Student: The target is a thioesterase domain-containing protein from Bacillales, possibly just one domain of it, and the binder is a nanobody.

Target sequence: MEPKNAVSPQFQHLMERARNTFWEYLGCEIVEAAADKVVVRLVAQQHHLNLIGIVHGGVTSSMLDNAMGVVLMLARPDDKIVTTNLNVQFVAPMQPGELYVTAEIVHQSRKMLTAIGRVTDAEGRLGTFGTGTFRVI

Starting nanobody: QVQLQESGGGLVQAGGSLRLSCAASGSISSANLMGWYRQAPGKEREFVAAITYRGITVYADSVKGRFTISRDNAKNTVYLQMNSLKPEDTAVYYCAVIDLEEGNKRYWGQGTQVTVSS

Co-folded model of the target and the binder:
Amino acid sequence: MEPKNAVSPQFQHLMERARNTFWEYLGCEIVEAAADKVVVRLVAQQHHLNLIGIVHGGVTSSMLDNAMGVVLMLARPDDKIVTTNLNVQFVAPMQPGELYVTAEIVHQSRKMLTAIGRVTDAEGRLGTFGTGTFRVI
Amino acid sequence: QVQLQESGGGLVQAGGSLRLSCAASGSISSANLMGWYRQAPGKEREFVAAITYRGITVYADSVKGRFTISRDNAKNTVYLQMNSLKPEDTAVYYCAVIDLEEGNKRYWGQGTQVTVSS
């Protein structure tokens, strides 16, 4: 599903910046964007799996950081924002296939921003969730 | 320091309901996550549900649809309404608070026992 009429200059610019970065390498794709919420899809394939054949915890952690960063960058398009803390809870193992991370803004101040994210499978089952704190530089 | 006090645990028959409460005292920022974990004998502590200051909720799949998390920000209190209880819900339930503005610092309560009999 494409974002609702959201070919905004900020969105297009952000997607251009994502080329040839960790975002693209990981396989992330924005599938929904709103004022304080984004949904990012990743199709987990063999190279995303850990040694026991489930989705690597680093992959879901990276999805969280990516999605939280994007929702904050869209809210603060003129700011450079870096992660200062990421707390991740691995609640259930996740299998290869379509994964969705939903990230939402929790709080914003001038220099500090906080967000929450959750990673679900295509059936909406929770595998990983996290909270993040970000700073404007 | 943040201090957490759980209440509302007890013994209930399968199919019944309980409501847990947890009051937080001390210095926490408004940018916090409150939640519930549980630990059955011989098992690791597992996530149950969490709610942000804004009311964004997260549920473990095993409780989704049966449990409802809510909070009263004025009282710094989080609640867990547990419906359709099953014997597998038997555990010590722990309140947790994560202060997002203090580096995701986590605080734990002492726990409250929930026992669901068949």

Where does the nanobody sit?

Tutor: Across a set of beta strands and their neighbouring loops. All structures and binding effects here are computed, not measured. Numbering is sequential along each chain, with no antibody scheme.

Student: Taking the starting design as the reference, can you tell me whether T57Y improves or worsens binding?

Tutor: It worsens predicted binding greatly. The binder's T57, in CDR2, has no stable contact with the target, yet the tyrosine mutant cannot be placed reliably. The contacts don't explain why.

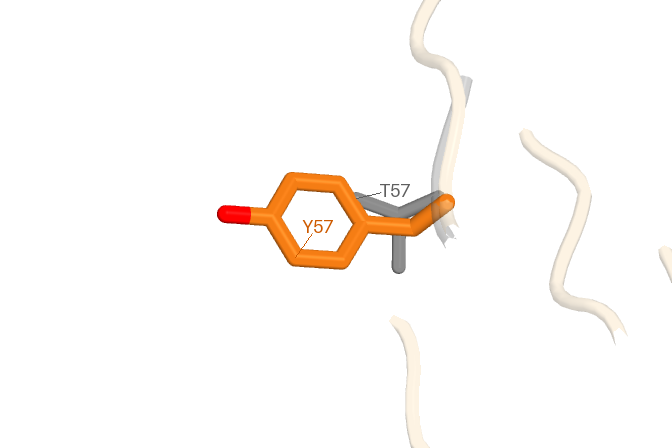
T57Y, with the old side chain gray and the new one orange; target residues, blue in close-ups, are too distant to appear here. Each close-up shows one of several predicted models, with close polar atoms joined by dashes; the text counts only contacts that most of the models share.

Student: How would you describe the impact of R54D, G103P and R106I together?

Tutor: Strongly negative, the prediction says. The binder's R54, in CDR2, forms a salt bridge with target D36 and hydrogen-bonds to the backbone of target I105. In CDR3, the G103 backbone bonds to target N85, and R106 to target N87. The mutant has no dependable binding position. Each swap could disrupt polar contacts, so none can be singled out.

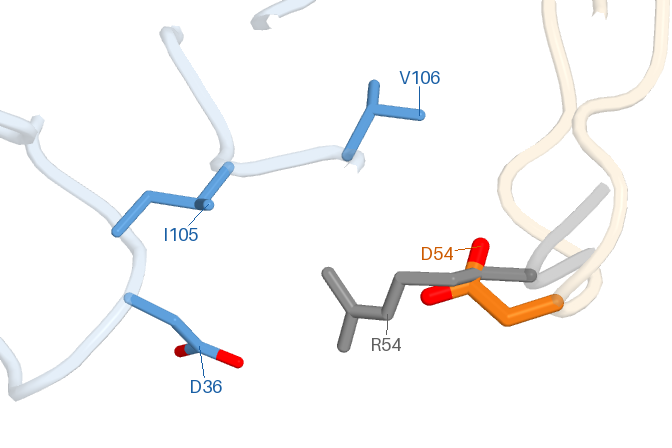
R54D beside target D36, I105 and V106.

Student: Is I56W tolerated without loss of affinity?

Tutor: No, a large loss is predicted. The binder's I56, in CDR2, rests against target E104 and I116, and with tryptophan no convincing complex forms. The large ring probably doesn't fit where isoleucine does.

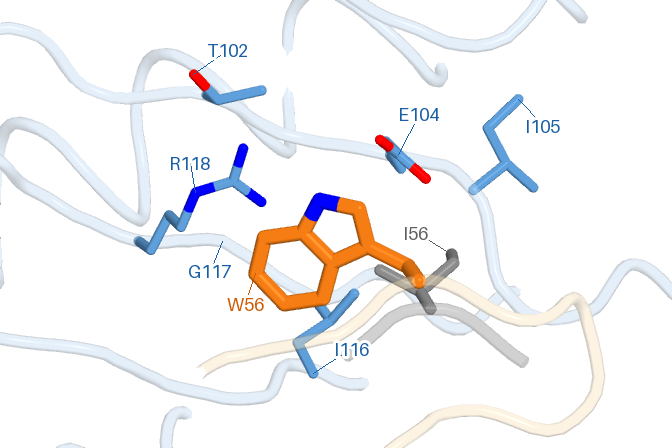
I56W with nearby target residues including E104, I116 and R118.

Student: Does the R54H mutant retain less affinity than the reference?

Tutor: Yes, far less is expected. The salt bridge to target D36 and the backbone bond to I105 both disappear, and histidine only grazes target V106. Its short, rigid side chain seems unable to reach either partner in a useful orientation.

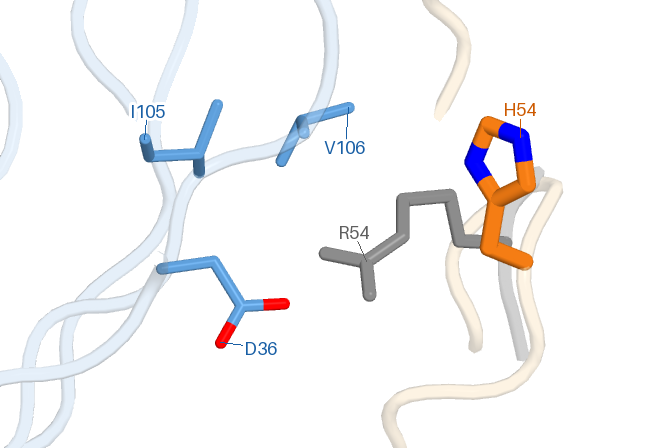
R54H beside target D36, I105 and V106.

Student: Does I98T make this a weaker binder?

Tutor: Not weaker; predicted to be stronger, in fact. The binder's I98, in CDR3, only brushes target N87 and T131, and threonine makes no lasting contact. Elsewhere, binder T52 gains packing against target V106, while binder N104 loses its packing against N85. A smaller residue may let the loops settle differently, though the contacts give no clear cause. This mutant becomes the reference.

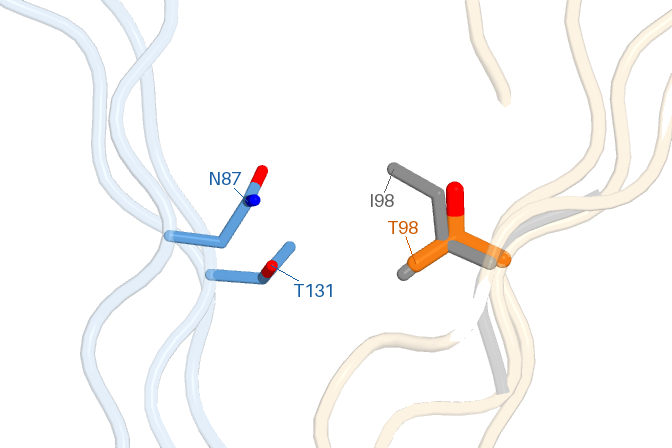
I98T near target N87 and T131.

Student: With I98T in place, is T57Y expected to enhance or reduce affinity?

Tutor: Expected to reduce it. T57 now lightly touches target R118, whereas tyrosine finds no regular partner. Binder G103 and N104 regain contacts with target N85, but that doesn't rescue the mutant. Tyrosine is disfavored in both backgrounds, so T57 stays.

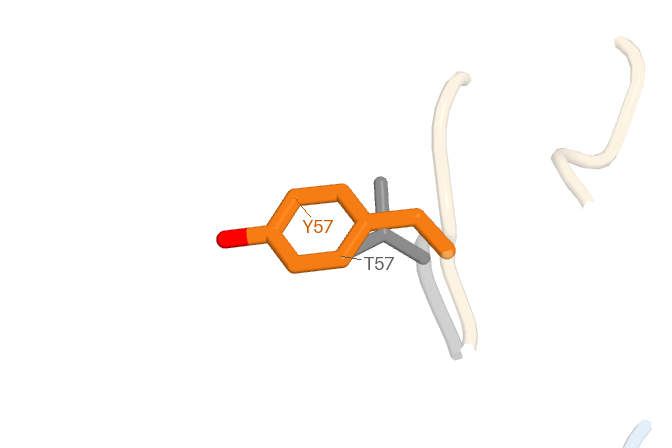
T57Y, with no target residue near enough to be drawn.

Student: Can you tell me whether R54N improves or worsens binding?

Tutor: It improves predicted binding. Asparagine gives up the salt bridge to target D36, but keeps the backbone bond to I105 and the packing against V106, and adds a bond to the V106 backbone. The binder's framework residue D61 also gains a bond to the backbone of target L126. A small amide can both donate and accept hydrogen bonds, which plausibly suits an exposed strand backbone. The reference now carries I98T and R54N.

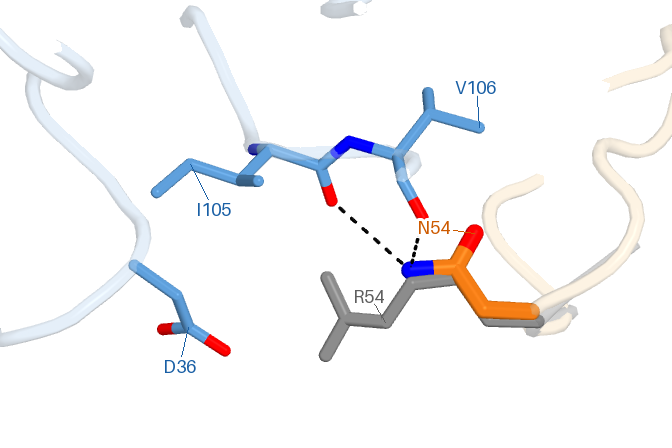
R54N beside target D36, I105 and V106.

Student: How would you describe the impact of S30Y, N104P and R106G together?

Tutor: Very negative, most likely, as modelled. The binder's S30, in CDR1, just reaches target H107. Binder N104 hydrogen-bonds to target N85 and T131 and lies against N85 and N87, while binder R106 now bonds to target Q89. The mutant has no trustworthy placement. Proline and glycine cannot make those side-chain bonds and may reshape CDR3, but the three effects can't be separated.

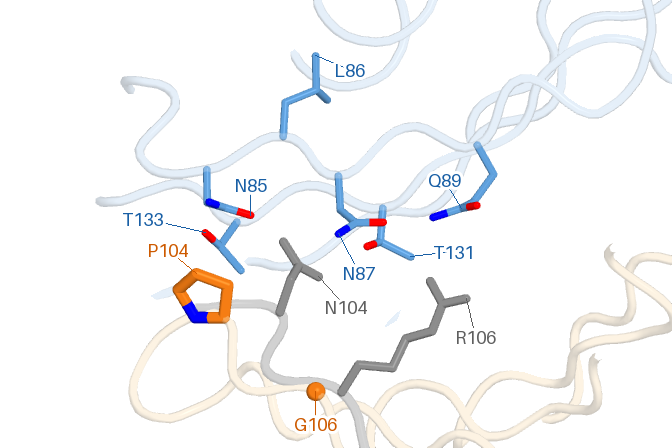
N104P and R106G facing target residues including N85, N87, Q89 and T131.

Student: Is E101W tolerated without loss of affinity?

Tutor: No, predicted affinity drops. The binder's E101, in CDR3, hydrogen-bonds to target H107 and lies against M112. Tryptophan presses against both but loses the bond, and its bulk apparently doesn't make up for glutamate's polar tip.

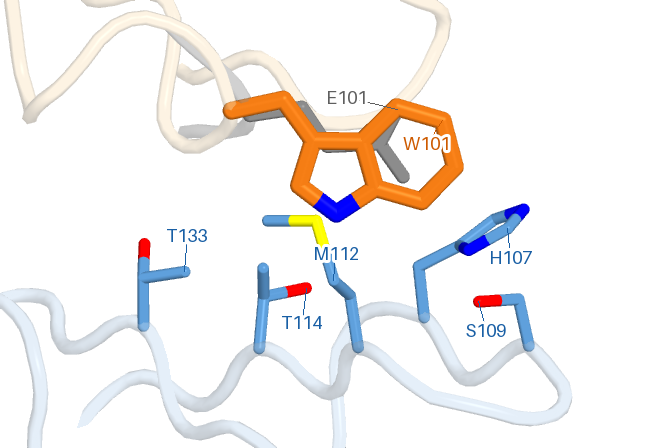
E101W among target residues including H107, M112 and T114.

Student: Does the E101F mutant retain less affinity than the reference?

Tutor: Yes, it is computed to retain less. Phenylalanine contacts target H107, M112 and also T114, again without the hydrogen bond. Touching more of the target is not necessarily an improvement.

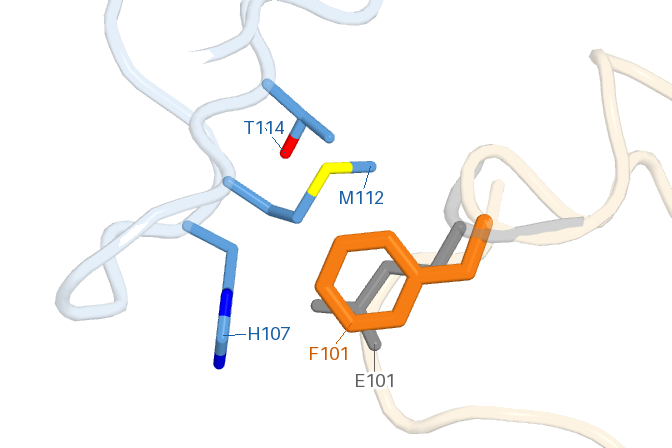
E101F beside target H107, M112 and T114.

Student: Do V58M, Y59K and E101I together make this a weaker binder?

Tutor: Yes, much weaker in the prediction. The binder's V58, in CDR2, sits against target L126 and F129; methionine keeps F129 but trades L126 for I116. Its neighbour at 59 only skims L126, as tyrosine or lysine. Isoleucine at 101 keeps target M112 but loses the bond to H107. Either the shifted packing or the missing bond could contribute.

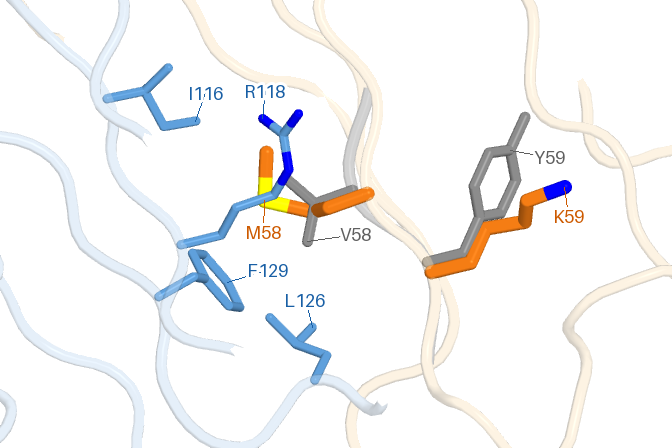
V58M and Y59K near target I116, R118, L126 and F129.

Student: Is N54F expected to enhance or reduce affinity?

Tutor: Expected to reduce it sharply. Phenylalanine still lies against target V106, but its ring cannot hydrogen-bond to the I105 and V106 backbone as asparagine does. Binder D61 also loses its bond to target L126. Packing alone seems insufficient at 54.

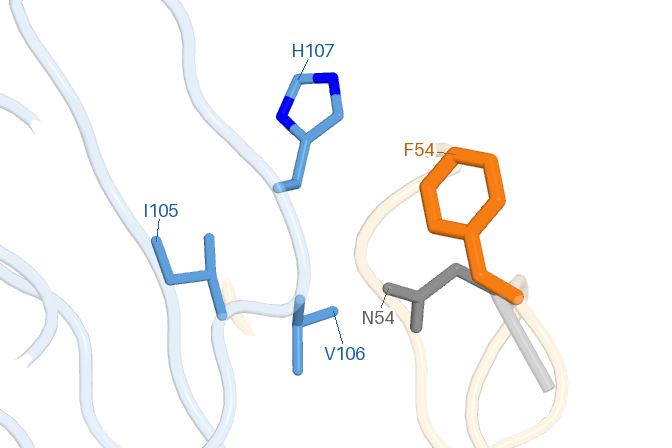
N54F beside target I105, V106 and H107.

Student: Can you tell me whether E101N improves or worsens binding?

Tutor: It worsens modelled binding. Asparagine loses both the bond to target H107 and the packing against M112, and merely grazes T114. It is polar, but probably too short.

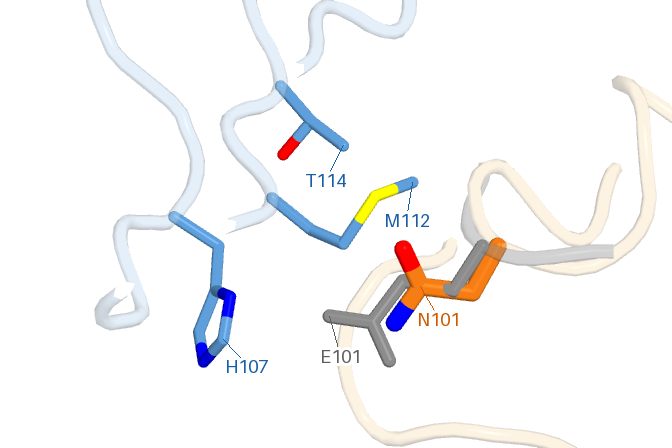
E101N near target H107, M112 and T114.

Student: How would you describe the impact of A31V?

Tutor: Negligible, according to the prediction. Alanine and valine at this CDR1 position both rest on target H107. Binder Y53 gains packing against target V106 and H107, plus a bond to H107, while binder N54 and D61 lose their bonds to target I105 and L126, respectively. Gains and losses may cancel, and the reference keeps A31.

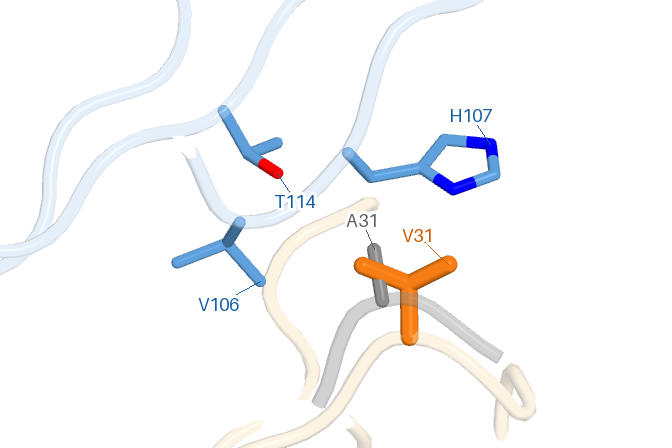
A31V beside target V106, H107 and T114.

Student: Are S30T, Y59W and L100M together tolerated without loss of affinity?

Tutor: Yes, and predicted affinity even improves. Before and after, binder positions 30 and 59 only brush target H107 and L126, respectively. In CDR3, M100 does what leucine does, nestling against target V106, T114 and T131 with a backbone bond to T133. Binder Y53 gains packing against target V106 and H107 and a bond to H107, while D61 loses its bond to L126. Flexible methionine may fit better, but no swap is tested alone. All three join the reference.

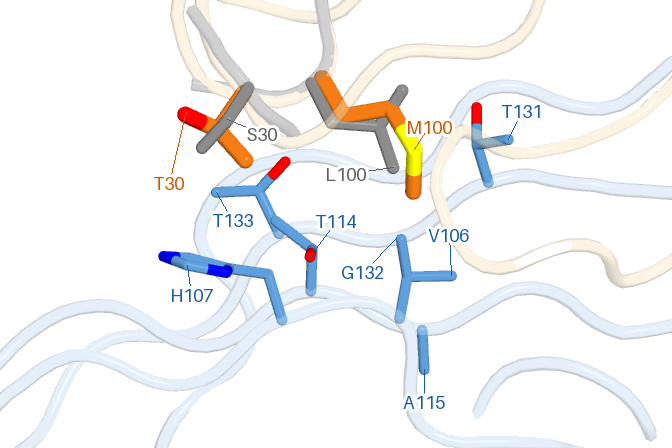
L100M and S30T with target residues including V106, H107, T114, T131 and T133.

Student: Does the E101Q mutant retain less affinity than the reference?

Tutor: No, about the same is expected. In this reference E101 lies against target M112 without bonding to H107, and glutamine does likewise. Binder Y53 loses its contacts with target V106 and H107 at little apparent cost. Length and a polar tip seem to matter more than charge at 101. The reference keeps glutamate.

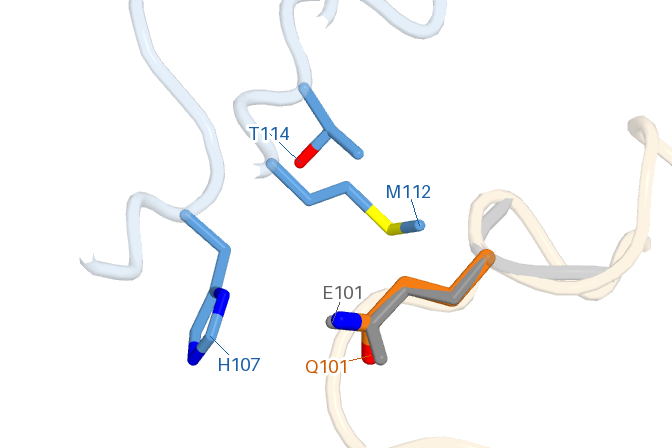
E101Q beside target H107, M112 and T114.

Student: Does N54D make this a weaker binder?

Tutor: Yes, it is predicted to be far weaker. Aspartate loses the backbone bonds to target I105 and V106 and only just touches V106. Binder T52 and Y53 also lose their packing against V106, and Y53 its bond to H107. Aspartate resembles asparagine in shape, but its side chain cannot donate a hydrogen bond, and its charge may be unwelcome near backbone carbonyls and target D36.

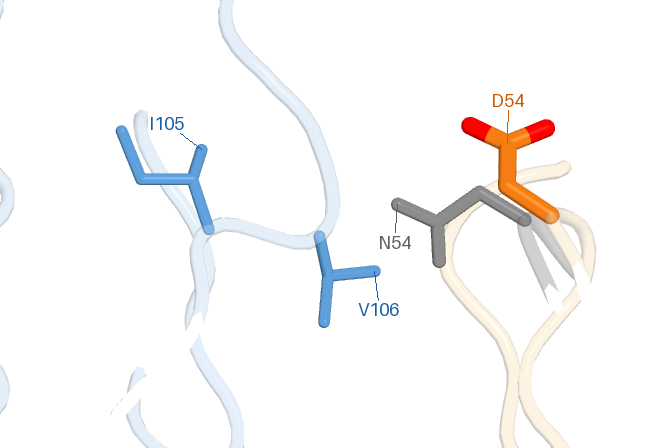
N54D beside target I105 and V106.

Student: Which design comes out best overall?

Tutor: The one carrying S30T, R54N, Y59W, I98T and L100M. It is predicted to bind far better than the start, with a confidently modelled interface.

Final sequence: QVQLQESGGGLVQAGGSLRLSCAASGSISTANLMGWYRQAPGKEREFVAAITYNGITVWADSVKGRFTISRDNAKNTVYLQMNSLKPEDTAVYYCAVTDMEEGNKRYWGQGTQVTVSS

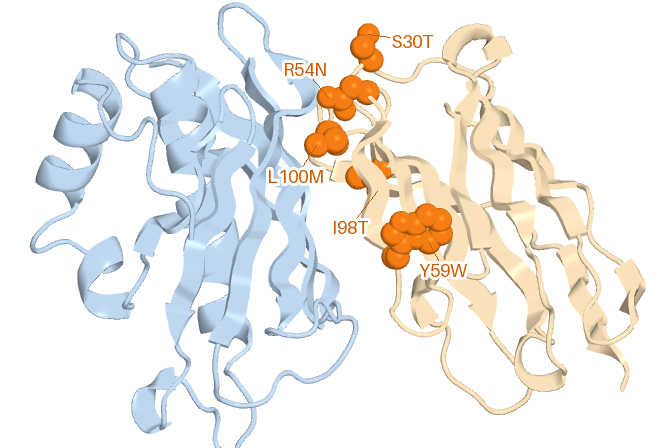
The final complex, with the target pale blue, the binder pale orange and side chains that differ from the start as orange spheres.

Student: So what does this target want from a binder?

Tutor: The predictions favor a small, neutral amide at binder position 54, bonding to the backbone of target I105 and V106. That appears to count for more than a salt bridge to D36. They also favor threonine over isoleucine at 98, and a long, polar side chain at 101, glutamate or glutamine, against target M112.

Hydrophobic packing carries much of the modelled interface: binder I56 on target I116, F47 and V58 on target L126 and F129, and M100 on target V106, T114 and T131. Binder A31 and Y53 meet target H107. On the polar side, binder N104 bonds to target N85 and T131, and binder Y37 and R106 to target Q89. Several of these are never varied alone, so their individual importance is uncertain.

The predictions disfavor histidine, phenylalanine or aspartate at 54, tryptophan at 56, tyrosine at 57, and aromatic residues or asparagine at 101. More tentatively, they argue against prolines at 103 or 104 and removing R106, which appear only in combined mutants.